# Fitting a minibinder to diphosphoinositol-polyphosphate diphosphatase

This site on diphosphoinositol-polyphosphate diphosphatase from Enterobacterales mixes aromatic rings, charged side chains and exposed backbone, mostly on loops. A binder has to cover the greasy surfaces without stranding polar groups away from water. All structures and binding changes described here come from computation, and none has been measured.

Target sequence: MEIKSINDIRYLKFLFIAYFFLLIGCNSRPTDIPVPPENFYQVSEKIYRSGQPTPGEMKWLEAQGIKTIINLREYHSDSDDVKNTQLEAFQVKMNAGRITDEDIIAVLRKINSSSGPVLVHCWHGSDRTGTVIAMYRLIFENWTKEQAITELRKKEYGYHELFFPNIVQYLEEVDISVIKQQVFD

Starting minibinder: MSFVDSLPKDEDAPLYQLFPMAEEILARKARGEKLSEKDEKILIAVEKILKAYREGDKAKTPRSVVEEVFK

Each round makes substitutions in the parent, the best design so far. The binder has 71 residues, and any higher residue number belongs to the target.

## Around the target's aromatic loops

Round 1. Is there any predicted binding benefit from L15E/F19H?

Result: None. The pair is a large predicted liability. In the parent, binder Phe19 rests against target His160, Phe163 and Phe164, while Leu15 grazes Phe164. The variant has no reliable placement. Added polarity beside these rings is a plausible cause, though neither substitution is tested alone.

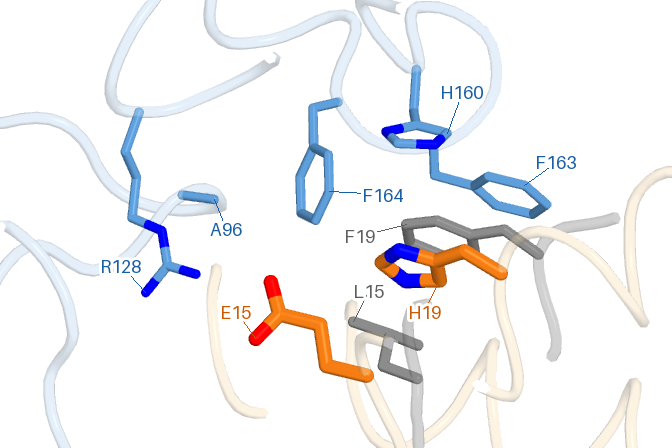
L15E/F19H near target His160, Phe163 and Phe164, with old side chains gray, new ones orange and target residues blue. Here and below, any dashes link polar atoms that lie close in one sampled model; the description keeps to bonds found in a majority of the models.

Round 2. Does modelled binding rise after D12F/Y53D?

Result: No, it falls steeply in the model. Binder Asp12 had formed a salt bridge with target Arg73 and touched Tyr75. Tyr53 had lain against Asn95, Gly97 and Phe164, with a backbone hydrogen bond to Asn95. No convincing complex emerges, perhaps because a ring replaces a paired charge while a charge replaces a packed ring.

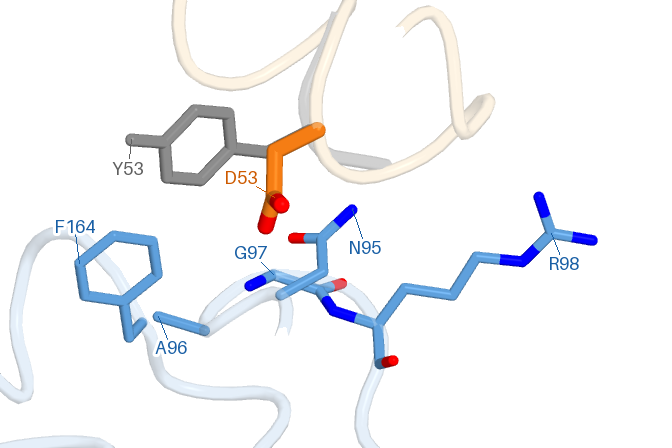
Y53D overlaid on the parent's pose, beside target Asn95, Gly97 and Phe164.

Round 3. Should L50E be considered a predicted gain-of-binding variant?

Result: No, it is computed to lose binding heavily. Leu50, on the binder's second helix, nestles against target Phe163 and Phe164, and with glutamate there the binder's position becomes uncertain. A carboxylate would probably have to shed water against these rings with no charge to compensate.

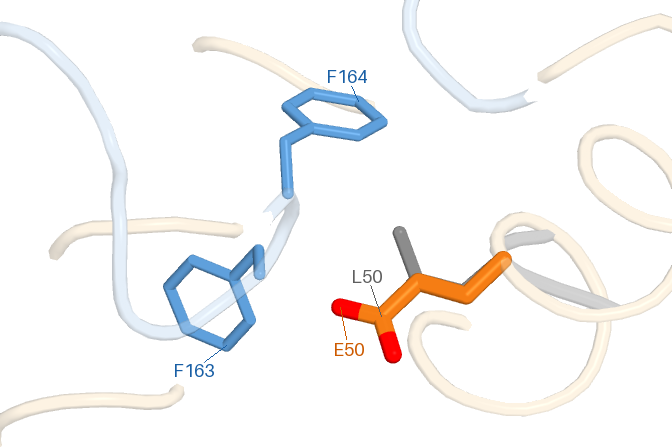
L50E overlaid on the parent's pose, beside target Phe163 and Phe164.

Round 4. What happens to predicted binding when the binder carries L26W/Y53N?

Result: It probably deteriorates sharply. Binder Trp26 reaches target Leu162 and Phe163, where leucine only brushed Leu162. Asn53 hydrogen-bonds to Asn95 and the Gly97 backbone but gives up tyrosine's packing, including that against Phe164. Binder Lys58 trades its backbone bond with Tyr75 for a salt bridge to Glu74, and Pro62 meets Tyr75. The new contacts may not repay the lost ring, although tryptophan could also be responsible.

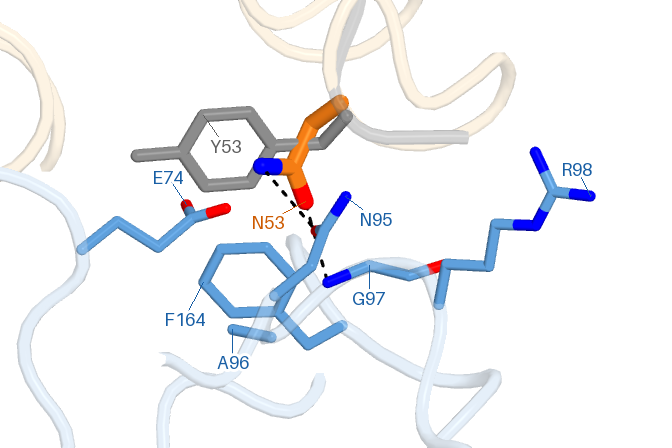
Y53N among target Asn95, Gly97 and Phe164.

Round 5. Is F19L expected to enhance or reduce affinity?

Result: It is expected to enhance it, and this variant becomes the parent. Binder Leu19 keeps phenylalanine's contacts with target His160 and Phe163 but lets go of Phe164. A ring is evidently unnecessary here, and a smaller hydrophobic group may settle more easily in this parent.

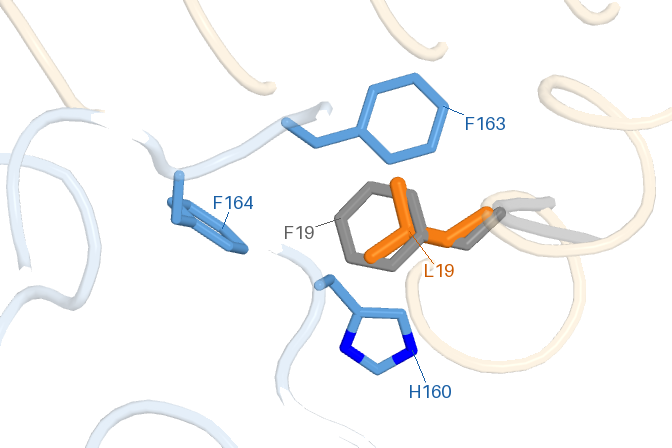
F19L beside target His160, Phe163 and Phe164.

## The rim and the scaffold behind it

Round 6. Does K38Q/E55I bring any computed binding benefit?

Result: Yes, a predicted benefit, and both substitutions carry forward. Binder position 38 makes no lasting target contact, and position 55 keeps its backbone hydrogen bond to target Arg98. Elsewhere, Tyr16 gains packing with Arg128 and Phe164, Leu19 reaches Phe164, and Lys58 loses its backbone bond to Tyr75. Closer seating of the first helix may explain the gain, but neither substitution can claim it alone.

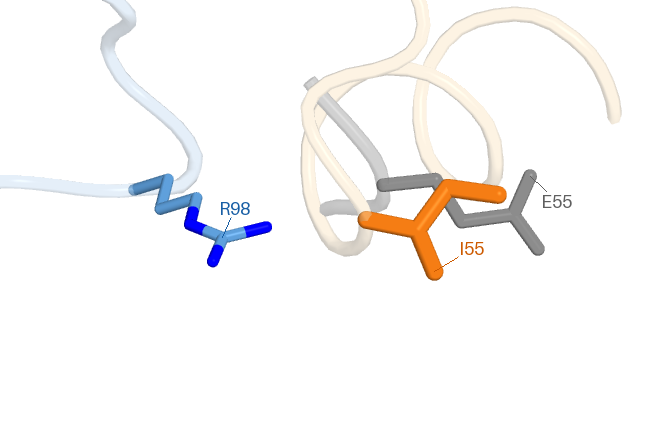
E55I beside target Arg98.

Round 7. Does predicted binding rise after R28K?

Result: No, it is predicted to fall a long way. Neither side chain at binder position 28 engages the target, and the charge is unchanged. Yet binder Tyr16, Leu19 and Pro62 lose their respective packing with Arg128, Phe164 and Tyr75. The contacts do not reveal how so mild a substitution does this.

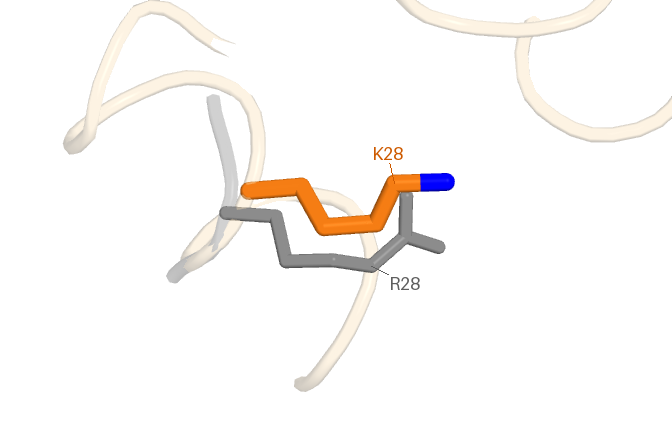
R28K, with no target residue near enough to show.

Round 8. Does V66A/V69T count as a gain-of-binding variant in the model?

Result: No, it loses predicted binding. Both positions lie on the binder's third helix, without sustained target contact. Binder Tyr16 gains packing with His160 but loses it with Arg128 and Phe164, along with a backbone bond to His124. Lys58 regains its bond to Tyr75. The valines may support the fold that positions Tyr16.

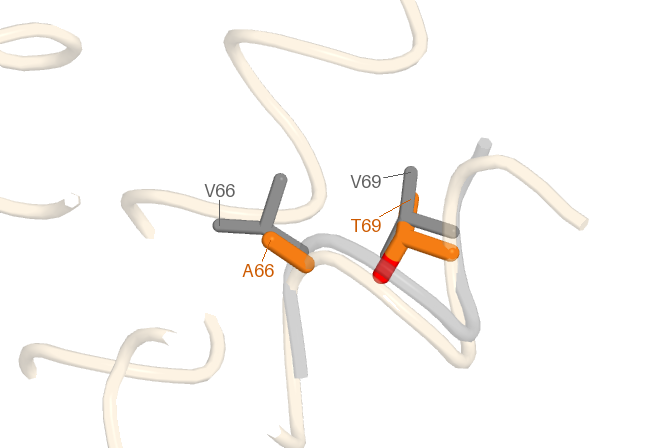
V66A/V69T, with no target residue in range.

Round 9. How does modelled binding respond to E23K/I44E?

Result: It probably stays level, and the parent is kept. Binder position 23 leans on target Leu162 and Phe163 with either charge, which suggests that the side chain's carbon stretch supplies the contact. Position 44 stays off the interface.

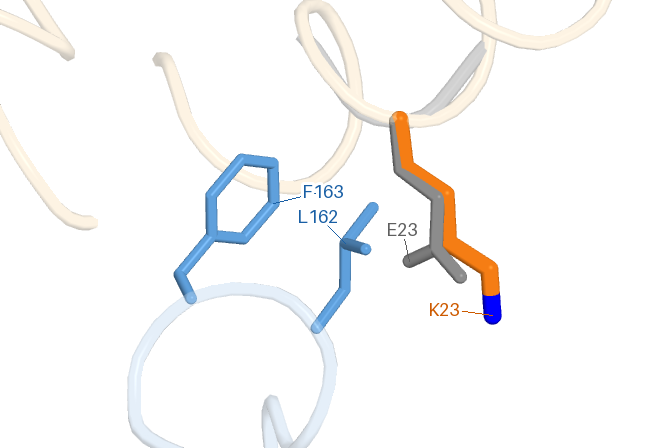
E23K near target Leu162 and Phe163, with the parent overlaid on the new pose.

Round 10. Is E23K/V66A expected to be affinity-enhancing or affinity-reducing?

Result: It is expected to be strongly reducing. Binder Lys23 still meets target Leu162 and Phe163, but Tyr16 changes partners just as in round 8. V66A is common to both rounds and E23K is tolerated in round 9, so suspicion falls on shrinking Val66, though it is not tested alone.

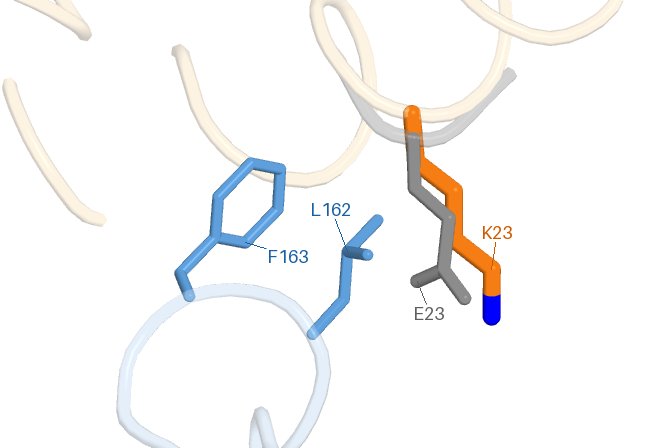
E23K beside target Leu162 and Phe163.

Round 11. Is any binding benefit predicted from L15M/G56M?

Result: None. It is a severe liability in the model. Binder Leu15 had only skimmed target Phe164, as loop residue Gly56 had Asn95 and Arg98, and the variant cannot be placed with confidence. Methionine might crowd the loop or restrict a turn that glycine allows, but position 15 could also contribute.

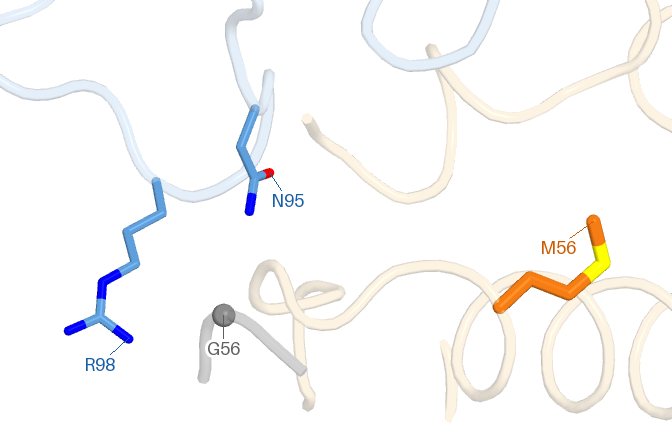
G56M overlaid on the parent's pose, near target Asn95 and Arg98.

Round 12. Does computed binding rise after P14A/D39E?

Result: Yes, it is predicted to rise, and the pair joins the parent. Neither position holds the target directly. Binder Asp12, however, leaves Tyr75, settles against Arg73 and Trp123, and adds a salt bridge to Arg128. Tyr16 gives up hydrogen bonds with His124 and Arg128. Removing proline may let the first helix adjust near Asp12, although the share due to D39E is unknown.

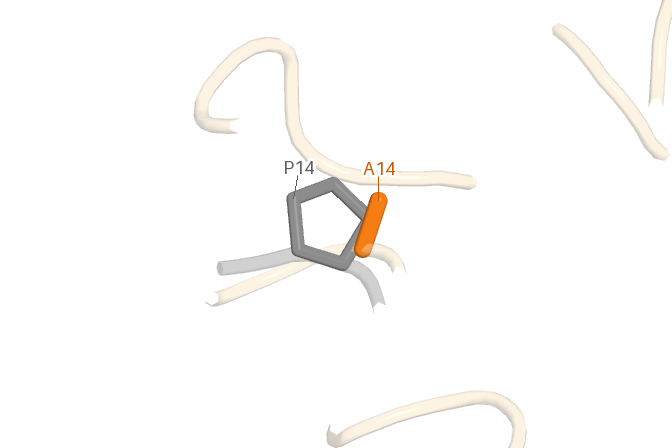
P14A, with no target residue close enough to draw.

Round 13. Should E23K/K48R be considered a predicted gain-of-binding variant?

Result: No, the predicted effect is neutral, and the parent stays. Binder Lys23 preserves the packing with target Leu162 and Phe163. Position 48 remains positive and finds no steady partner on the target.

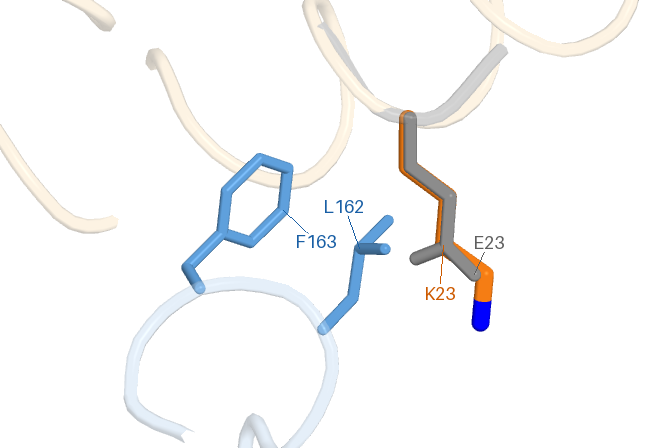
E23K next to target Leu162 and Phe163.

Round 14. What happens to computed binding with M1Q/E23K?

Result: It probably holds level, so neither substitution is kept. The binder's first residue stays free of the target, Lys23 again lies against Leu162 and Phe163, and Pro62 picks up Tyr75 to no evident advantage.

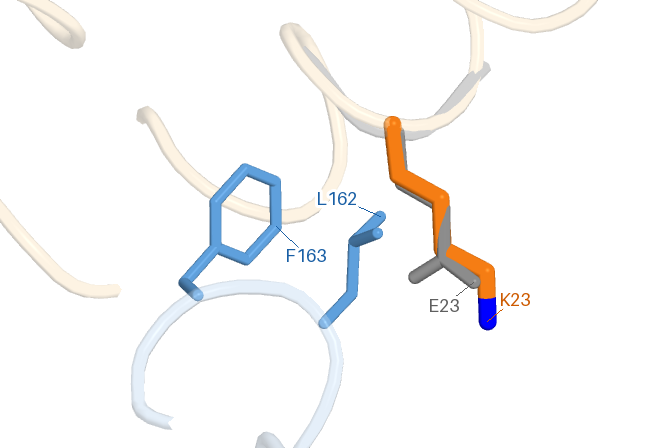
E23K with target Leu162 and Phe163.

## The helix faces that meet the target

Round 15. Is Y53T/K58T expected to enhance or reduce affinity?

Result: It is expected to reduce it greatly. Binder Thr53 touches target Asn95 and Gly97, but lacks tyrosine's reach to Phe164 and its backbone bond to Asn95. Leu19 shifts from His160 to Phe164, while position 58 has no stable contact before or after. Together with rounds 2 and 4, this points to a need for the large ring at 53, though each includes a second substitution.

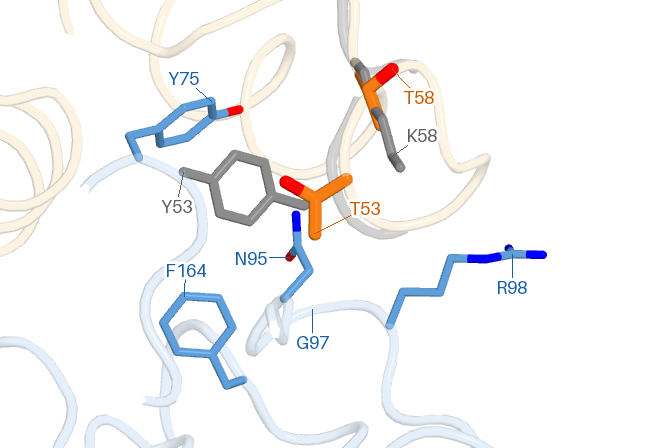
Y53T/K58T near target Tyr75, Asn95, Gly97 and Phe164.

Round 16. Is there any modelled binding benefit from L19F/I55Q?

Result: No benefit and no harm are predicted, and the parent is retained. Binder Phe19 adds target Phe164 to its contacts with His160 and Phe163, and either residue at 55 only grazes Arg98. Leucine's advantage in round 5 may depend on its surroundings, or Gln55 may offset its loss.

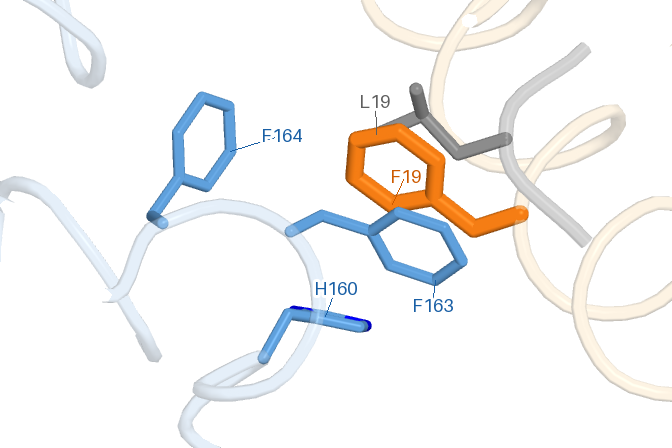
L19F beside target His160, Phe163 and Phe164.

Round 17. Does predicted binding rise after D12Y?

Result: No, it drops sharply in the model. Binder Asp12 had paired with target Arg73 and Arg128, whereas tyrosine makes only glancing contact with Tyr75 and Trp123. The binder shifts, and Tyr16 loses its packing with Asp127. A bulky neutral ring apparently cannot replace a compact anion beside these arginines.

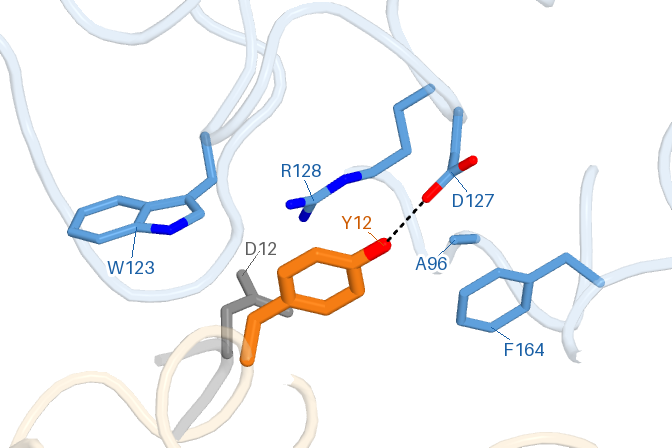
D12Y with target Trp123, Asp127 and Arg128, the parent overlaid on the new pose.

## The whole interface

The best design comes from round 12 and carries P14A/F19L/K38Q/D39E/E55I. Its predicted binding is far better than that of the start, and its interface is modelled with confidence.

Final sequence: MSFVDSLPKDEDAALYQLLPMAEEILARKARGEKLSEQEEKILIAVEKILKAYRIGDKAKTPRSVVEEVFK

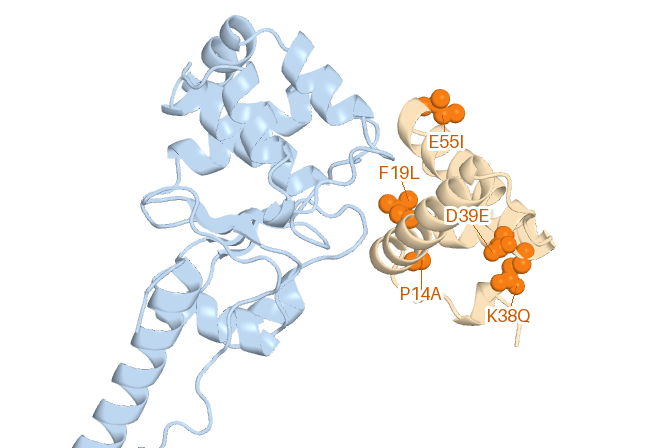
The final complex, with the target pale blue, the binder pale orange and side chains that differ from the start as orange spheres.

What does this target want from a binder? The predictions favor a hydrophobic cover for target Phe163, supplied by binder Leu19, Ala22, Val46 and Leu50, with Leu50 also reaching Phe164. Leucine does at least as well as phenylalanine at 19, and position 23 accepts a long side chain of either charge.

They also favor a small acid at binder position 12, facing target Arg73 and Arg128, with Asp10 also pairing with Arg73. Tyr53 appears suited to spanning Asn95 and Phe164. Tyr16, never substituted, lies against Trp123, His124, His160 and Phe164 and hydrogen-bonds to Asp127.

The predictions argue against glutamate at binder position 50 and a ring at 12. On the weaker evidence of paired substitutions, they also discourage histidine at 19, small polar residues at 53 and a smaller residue at 66. Positions outside the interface deserve care too, since even replacing Arg28 with lysine carries a large predicted cost.